Client: How can an antibody cover a patch of aromatic and aliphatic side chains while also satisfying the charges and exposed backbone around it? That is the problem at this site on the ribosomal silencing factor RsfS, from Bacillota.

The target sequence is: MTSLEQARKIVQVMDSKKAKDIRLIKIEGISSLGDYFVVASASNTTQVKAIADEVEDEMTKLGLEPNRVEGRQSAQWILMDYYDVMVHVFLDEARSFYNLERLWSDAPQLDISDLLTQN

The starting antibody Fv is: VH: QVQLVQSGAEVKKPGSSVKVSCKASGGNFDGSRISWVRQAPGQGLEYLGWIVVIFDMTKYNEKFKGRVTITADKSTSTAYMELSSLRSEDTAVYYCARGGEDTDDPDGLLGYWGQGTMVTVSS VL: DVVMTQSPLSLPVTLGQPASISCRSSQSLLQSDGKTYLYWFQQRPGQSPRRLIYKVSNRSSGVPDRFSGSGSGTDFTLKISRVEAEDVGVYYCMQSIGGTYTFGQGTKLEIK

Predicted complex (target, then binder):
């Protein structure tokens, strides 16, 4: 399963859990952190945890385990390191504060409209 | 009210090192990319490298790889650029720069600049 | 490395007249997201650079609308519709493909 396929699957899982403002950012060649960032947010810490838990559960079903998971206890910002894919689930306020999209504003954001349910 | 204030001018001998500081006030230092750009007298702009503070992740211009080290100290909101093995052609004004925080100006590159630090390399 | 070439390198302009600065890249700056990572900066005498334009044609906050950027692929233009005395300085284009910045040589704008 390629890093792009993994990233797209994670987007689908986040959408199924009603994550807000899901973005897929291609950082390959720009960042040593991996190939892709998948970024989303939620209105409360319970939902942040639920999104992260569902991502982890679905990836485990595919035989994929993260290298590390950070920030789960506070759920202000959960980072799930899937080696070439970095998954970021934010509480809304924390997302506005860090604004990862702006930090890599010179990295392409890939079209994921085919992965999102219409609301 | 984002401000970047750099350390004062330096005079250095060839073969030594210089470390320029860039202290940020206002805004979110941890959530910033701090870039370093220099300008030799009468010359254009030249990129040195940058750091994404929250991840402690650096990228360097290959021309300077091995001589430039960029770091950040979150507790003091200060970024540093150290240039080693100085030569006369390293004489320049050194700038730090970061992205804006305004939602009306969403680009994260080089939106706010420090005042510059003159580094003179002479014997 | 992506090479950025500006022309002219020196641009004397009569006050109130238009000015145009060209920038050419050695490879396309268009990326897979349909965006083009081309920037313009102004440096007034004795001052730090100031970002004018990001991603070809977007004016930074506080930049007057007499400044406009255009272009695509490898060819880009910064235009000043009517030059004012405060526009004196050096103008640089820059690209950021792969997170590596390269600048043009600069264009020195002077009032005749």
């Amino acid at each position: 399963m390629t890093s792009l396929e993994q990233a797209r699957k994670i987007v689908q899982v986040m959408d199924s859990k009603k994550a807000k403002d899901i973005r897929l950012i291609k950082i390959e060649g720009i960042s040593s952190l991996g190939d892709y960032f998948v970024v989303a947010s939620a209105s409360n810490t319970t939902q942040v945890k639920a999104i992260a838990d569902e991502v982890e559960d679905e990836m485990t079903k595919l035989g994929l385990e993260p290298n590390r998971v950070e920030g789960r206890q506070s759920a202000q910002w959960i980072l799930m390191d899937y080696y070439d894919v970095m998954v970021h689930v934010f509480l809304d306020e924390a997302r506005s504060f860090y604004n990862l999209e702006r930090l890599w504003s010179d990295a392409p954001q890939l079209d994921i409209s085919d992965l999102l349910t219409q609301n | 009210q984002v401000q970047l204030v750099q350390s004062g001018a330096e005079v250095k001998k060839p073969g030594s090192s210089v470390k320029v500081s860039c202290k940020a006030s206002g805004g979110n230092f941890d959530g910033s990319r701090i870039s370093w750009v220099r300008q030799a007298p009468g010359q254009g702009l030249e990129y040195l490298g940058w750091i994404v503070v929250i991840f402690d992740m650096t990228k360097y211009n290959e021309k300077f790889k091995g001589r430039v080290t960029i770091t950040a100290d979150k507790s003091t909101s200060t970024a540093y650029m150290e240039l080693s093995s100085l030569r006369s052609e390293d004489t320049a004004v050194y700038y730090c720069a970061r992205g804006g925080e305004d939602t009306d100006d969403p680009d994260g590159l080089l939106g706010y600049w420090g005042q510059g630090t003159m580094v003179t390399v002479s014997s | 490395d992506v090479v950025m070439t500006q022309s002219p390198l020196s641009l004397p302009v009569t006050l109130g007249q238009p000015a145009s600065i060209s920038c050419r890249s050695s490879q396309s700056l268009l990326q897979s997201d349909g965006k083009t990572y081309l920037y313009w900066f102004q440096q007034r005498p004795g001052q730090s650079p100031r970002r004018l334009i990001y991603k070809v044609s977007n004016r930074s906050s506080g930049v007057p609308d007499r400044f406009s950027g255009s272009g695509s692929g490898t060819d880009f233009t910064l235009k000043i519709s009517r030059v004012e005395a405060e526009d004196v300085g050096v103008y640089y284009c820059m690209q950021s493909i792969g997170g590596t910045y390269t600048f043009g040589q600069g264009t020195k704008l002077e009032i005749k």

Consultant: Every structure and binding effect here is predicted by computation, not measured in a laboratory. H: and L: mark the antibody's heavy and light chains, unprefixed residues are the target's, and numbering is sequential along each chain.

Client: What comes of proline in place of L:Lys55, with asparagine in place of L:Tyr101?

Consultant: A large predicted loss. In the starting design, L:Lys55 in CDR-L2 hydrogen-bonds to the Ser105 backbone, while L:Tyr101 in CDR-L3 only grazes Asp106. The variant has no reliable modelled placement, and neither swap can be blamed alone.

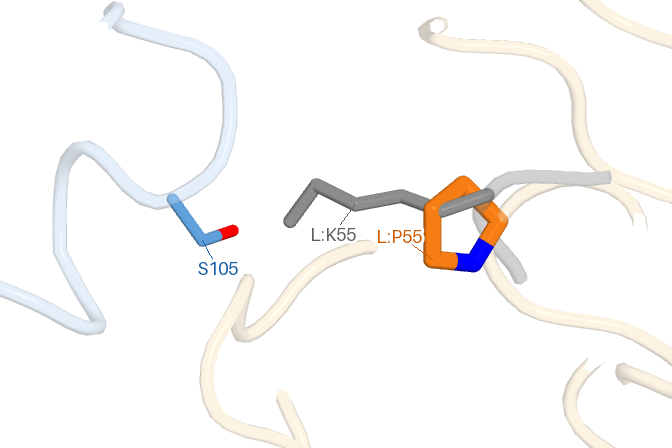
Proline in place of L:Lys55 near Ser105, overlaid on the earlier pose, with the old side chain gray, the new orange and target residues blue. These views use one predicted model apiece and draw its polar contacts as dashes; only those that persist from model to model count as bonds in the text.

Client: And threonine in place of H:Ile54?

Consultant: It ranks far worse. This CDR-H2 isoleucine rests against Trp77 and Tyr98. The variant's pose is uncertain, but a hydroxyl probably suits that aromatic surface poorly.

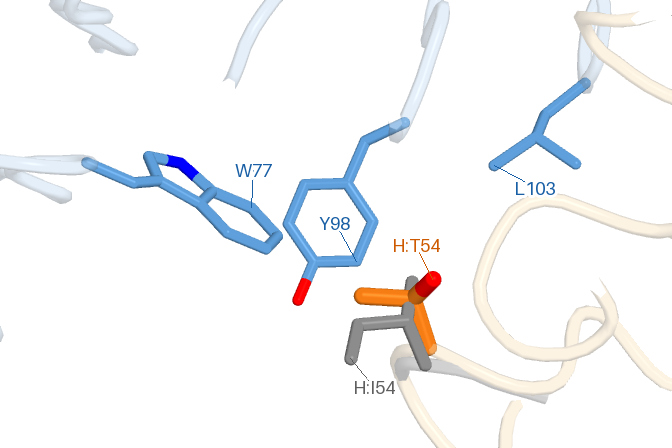
Threonine in place of H:Ile54, overlaid on the earlier pose beside Trp77, Tyr98 and Leu103.

Client: How does leucine in place of L:Asp33 fare?

Consultant: The calculation strongly disfavors it. The CDR-L1 aspartate lies against Pro108 and Gln109 and hydrogen-bonds to the latter's backbone. Leucine's side chain cannot make such a bond, a possible cause that no dependable pose confirms.

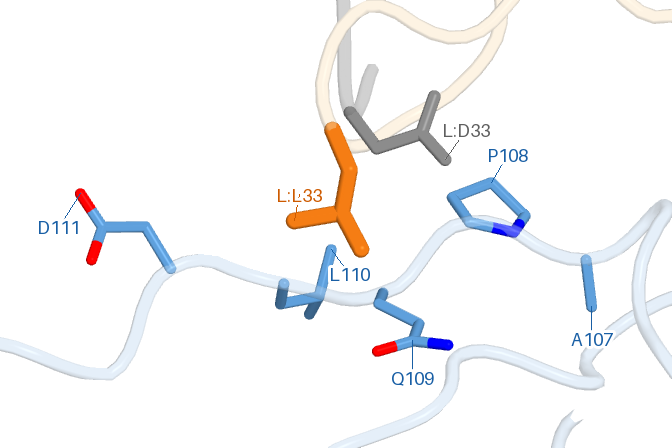
Leucine in place of L:Asp33, overlaid on the earlier pose near Pro108 and Gln109.

Client: What about tyrosine in place of H:Asn28, plus threonine in place of L:Lys55?

Consultant: The pair ranks far worse. H:Asn28 in CDR-H1 touches Phe97 and bonds to its backbone, so two backbone-binding residues change together. The resulting structure is too uncertain to show which matters.

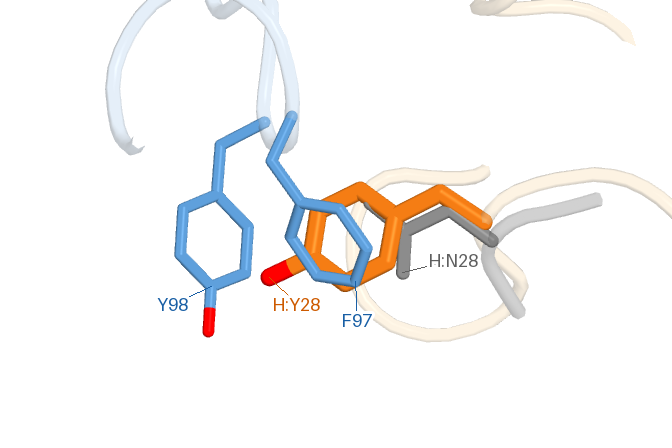
Tyrosine in place of H:Asn28, overlaid on the earlier pose near Phe97 and Tyr98.

Client: And glycine in place of L:Lys55, alone?

Consultant: The ranking is about level, so the start remains the current lead. The lysine's bond to Ser105 goes, as does L:Tyr37's packing against Ala107, while H:Gly108 gains a backbone bond with Arg102. The lysine seems dispensable, so the earlier paired losses may reflect the partner swaps or the particular replacements.

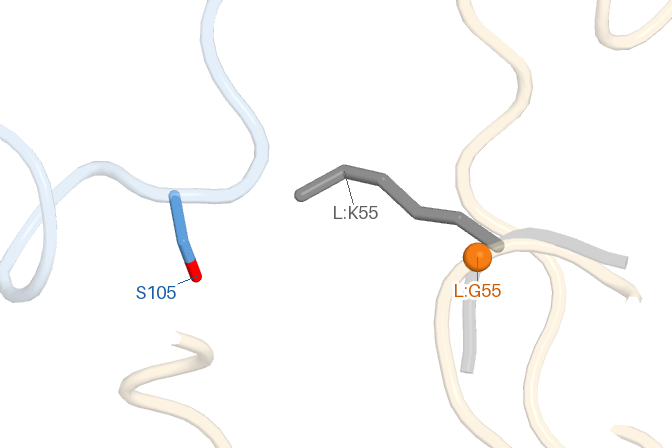
Glycine in place of L:Lys55, with Ser105.

Client: What does serine in place of H:Gly31 do?

Consultant: It brings a predicted gain and becomes the current lead. Glycine hardly reaches the target from CDR-H1, whereas serine sits against Tyr98 and hydrogen-bonds to its backbone, apparently filling a small polar gap. The H:Pro106 backbone also gains a bond to Arg102.

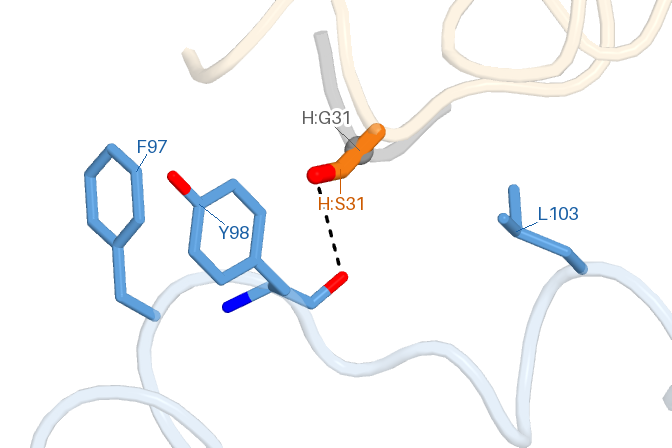
Serine in place of H:Gly31, with Phe97, Tyr98 and Leu103.

Client: How about histidine in place of H:Leu109?

Consultant: That gives a large predicted loss. The CDR-H3 leucine lies against Asp106, which also pairs with H:Arg33 and bonds to L:Ser96. A rigid, polar ring may disturb this cluster, though the variant cannot be placed with confidence.

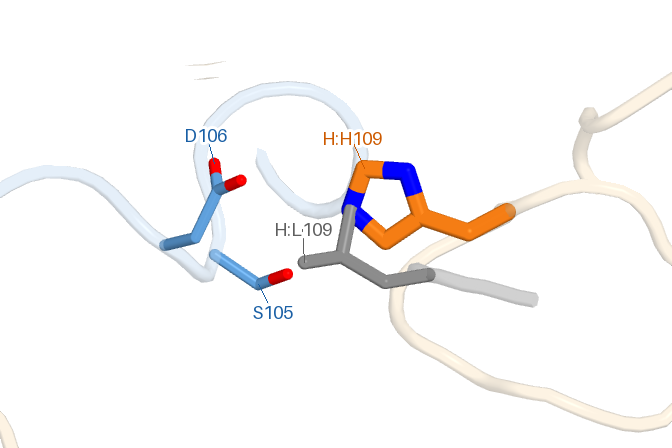
Histidine in place of H:Leu109, with Ser105 and Asp106.

Client: And glutamine in place of L:Gly98?

Consultant: The ranking hardly moves, and the swap is not kept. Either residue merely brushes Gly29 and Ile30 from CDR-L3, so the added amide finds no partner on the target.

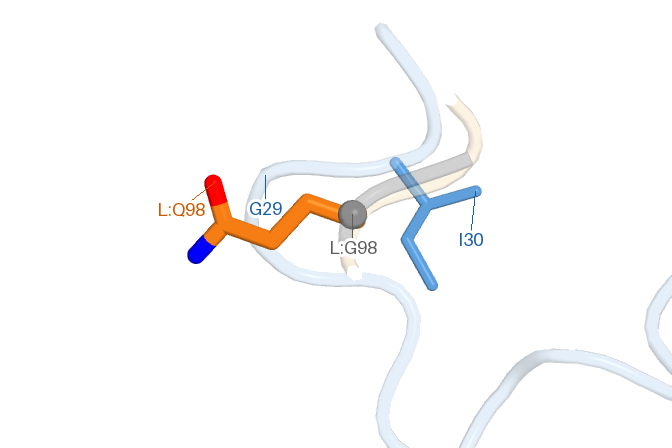
Glutamine in place of L:Gly98, with Gly29 and Ile30.

Client: What follows from phenylalanine in place of H:Ser31?

Consultant: The modelled interface deteriorates. The ring meets Trp77 and Tyr98, but serine's hydrogen bond disappears and H:Ile54 loses touch with Tyr98. The extra bulk may compete with a neighbor for the same surface.

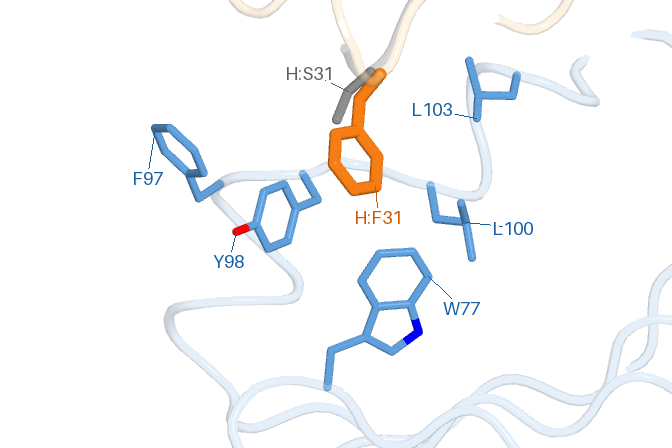
Phenylalanine in place of H:Ser31, with Trp77 and Tyr98.

Client: Suppose we have glycine in place of H:Ser31 and lysine in place of H:Arg33?

Consultant: That ranks far worse. Glycine gives up the Tyr98 bond. Lysine, also in CDR-H1, preserves arginine's salt bridge with Asp106 and its bond to the Leu103 backbone, yet nearby contacts with Arg102, Ser105 and Asp106 drop away. Arginine's broad guanidinium group may organize this region, but the round does not isolate it.

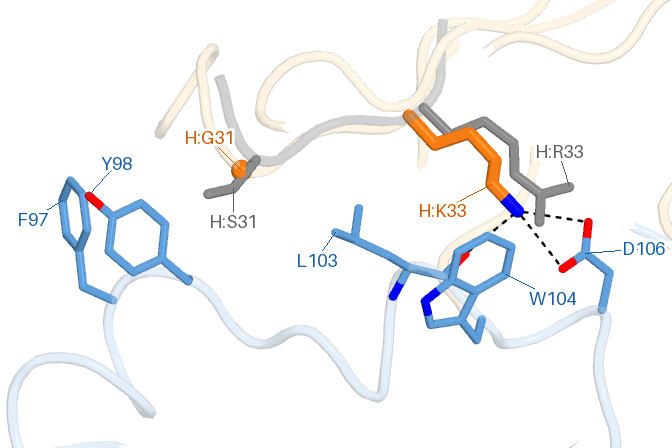
Lysine in place of H:Arg33 and glycine in place of H:Ser31, with Tyr98, Leu103 and Asp106.

Client: And glycine in place of H:Ser31 with glutamate in place of L:Ser32?

Consultant: Roughly a tie, leaving the current lead unchanged. In CDR-L1, serine only skims Pro108 and Leu110, while the longer glutamate rests on both and forms a salt bridge with Lys26. That may offset the lost bonds to Tyr98, Arg102 and Asp106.

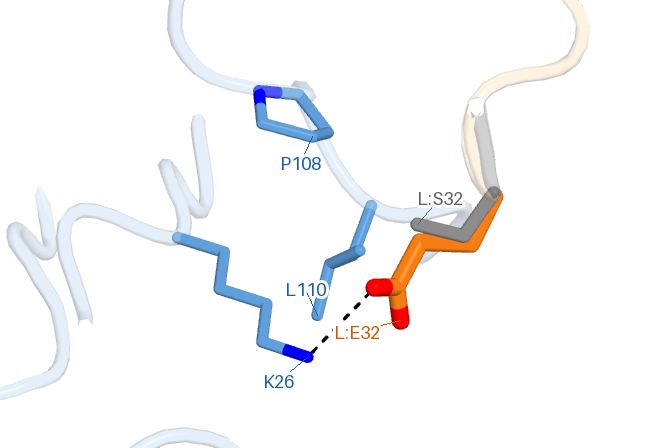
Glutamate in place of L:Ser32, with Lys26, Pro108 and Leu110.

Client: What of valine in place of H:Ile54, together with glutamate in place of L:Ser32?

Consultant: The pair is favored by the calculation, and both swaps carry forward. Glutamate again reaches Lys26. Valine gives up a contact with Leu100 but still covers Trp77 and Tyr98, and H:Ser31 shifts its bond to the Phe97 backbone. Neither swap earns sole credit. Still, valine is nearly threonine's shape, which suggests that polarity explains the earlier loss here.

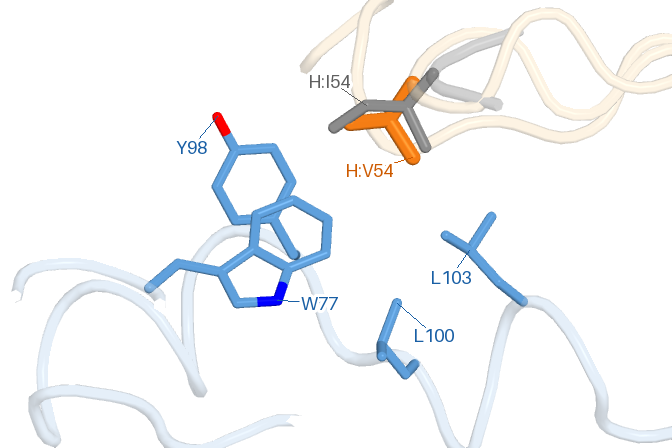
Valine in place of H:Ile54, with Trp77, Tyr98 and Leu100.

Client: On this background, what about glycine in place of H:Ser31 alone?

Consultant: It ranks about the same, and serine stays. Glycine loses the Phe97 backbone bond and the Tyr98 packing, but H:Asn28 picks up a bond to Phe97. Serine's value seems to depend on its surroundings.

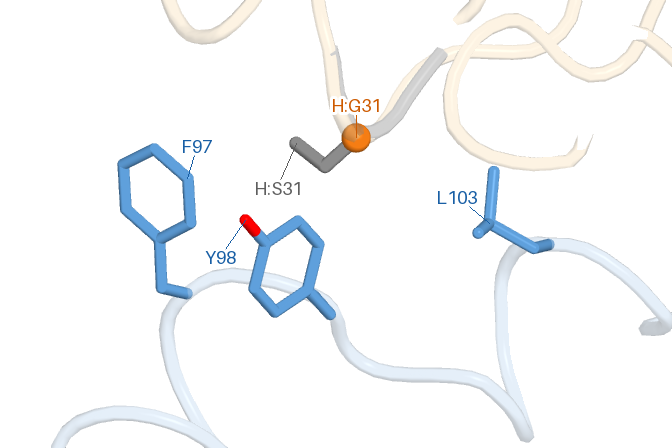
Glycine in place of H:Ser31, with Phe97, Tyr98 and Leu103.

Client: And leucine in place of L:Asp33, with threonine in place of L:Lys55?

Consultant: The result is a predicted loss. Leucine trades Pro108 for Gln109, Leu110 and Asp111, threonine drops the Ser105 bond, and L:Glu32 stops packing against Lys26. New bonds from L:Tyr37 and L:Ser96 apparently do not compensate. Leucine's earlier showing makes it a suspect, without settling the matter.

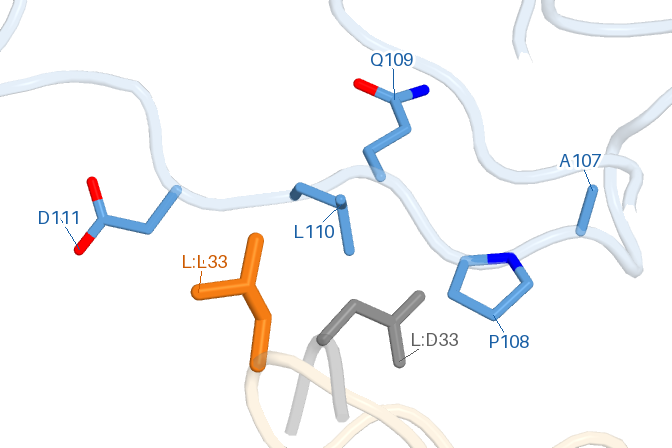
Leucine in place of L:Asp33, with Pro108, Gln109, Leu110 and Asp111.

Client: What happens with aspartate in place of H:Met57?

Consultant: The modelled interface improves, making this the current lead. Like methionine, the CDR-H2 aspartate contacts the target's Ser31, Leu33 and Trp104, but it adds hydrogen bonds to the target's Ser31 and Ser32, including the latter's backbone. A carboxylate plausibly suits this loop's hydroxyl and amide donors. CDR-H1 also gains bonds, while H:Phe55 loses contact with Phe37.

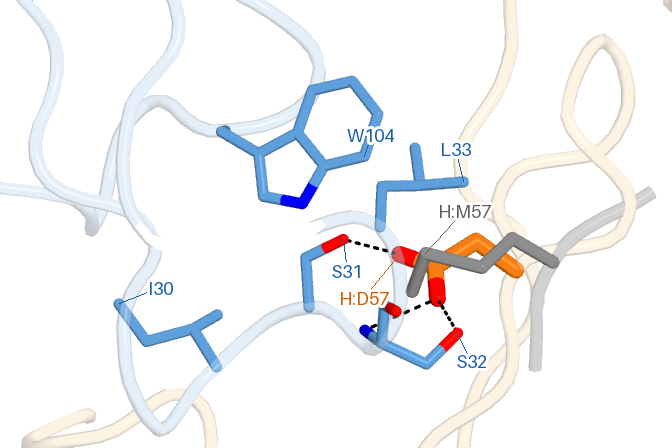
Aspartate in place of H:Met57, with the target's Ser31, Ser32, Leu33 and Trp104.

Client: And glutamate in place of H:Asp107?

Consultant: The calculation has no clear preference, so aspartate remains. Either acid bonds to Ser105 from CDR-H3. H:Ser31 loses its bonds to Arg102, at no evident cost.

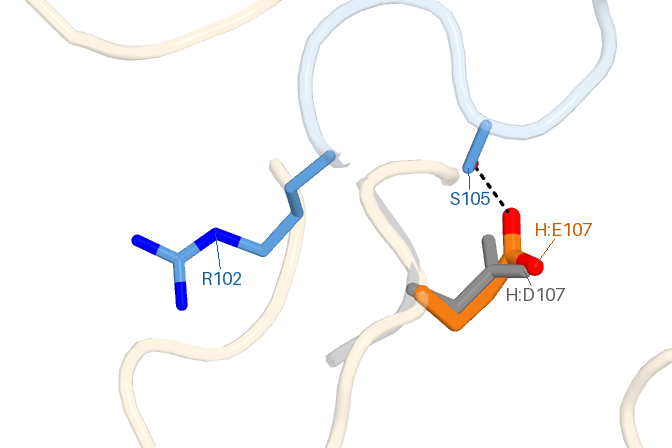
Glutamate in place of H:Asp107, with Arg102 and Ser105.

Client: Which design ranks best overall?

Consultant: The one carrying H:Ser31, H:Val54, H:Asp57 and L:Glu32. It ranks far better than the start, and its interface is predicted with confidence.

Its sequence is: VH: QVQLVQSGAEVKKPGSSVKVSCKASGGNFDSSRISWVRQAPGQGLEYLGWIVVVFDDTKYNEKFKGRVTITADKSTSTAYMELSSLRSEDTAVYYCARGGEDTDDPDGLLGYWGQGTMVTVSS VL: DVVMTQSPLSLPVTLGQPASISCRSSQSLLQEDGKTYLYWFQQRPGQSPRRLIYKVSNRSSGVPDRFSGSGSGTDFTLKISRVEAEDVGVYYCMQSIGGTYTFGQGTKLEIK

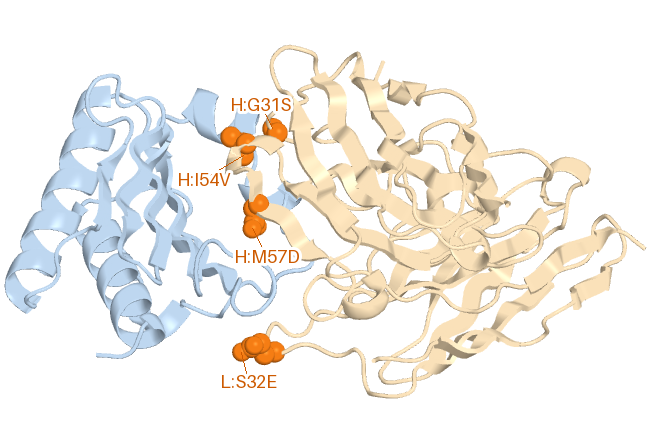
The whole final complex, with the target pale blue, the binder pale orange and side chains that differ from the start as orange spheres.

Client: So what does this target want from a binder?

Consultant: The predictions favor a nonpolar center, with valine or isoleucine at H:54 against Trp77 and Tyr98. H:Trp50, H:Val52 and H:Phe55 extend that modelled surface, though no swap tests them. Around Asp106, the favored designs retain H:Arg33 and H:Leu109.

At the rim, the calculation prefers polar side chains with definite partners: aspartate at H:57 for the serine loop, aspartate at L:33 for the Gln109 backbone, probably glutamate at L:32 for Lys26 and, depending on context, serine at H:31. It disfavors threonine at H:54, phenylalanine at H:31, histidine at H:109 and leucine at L:33. Glycine at L:55, glutamine at L:98 and glutamate at H:107 are tolerated, with no predicted gain.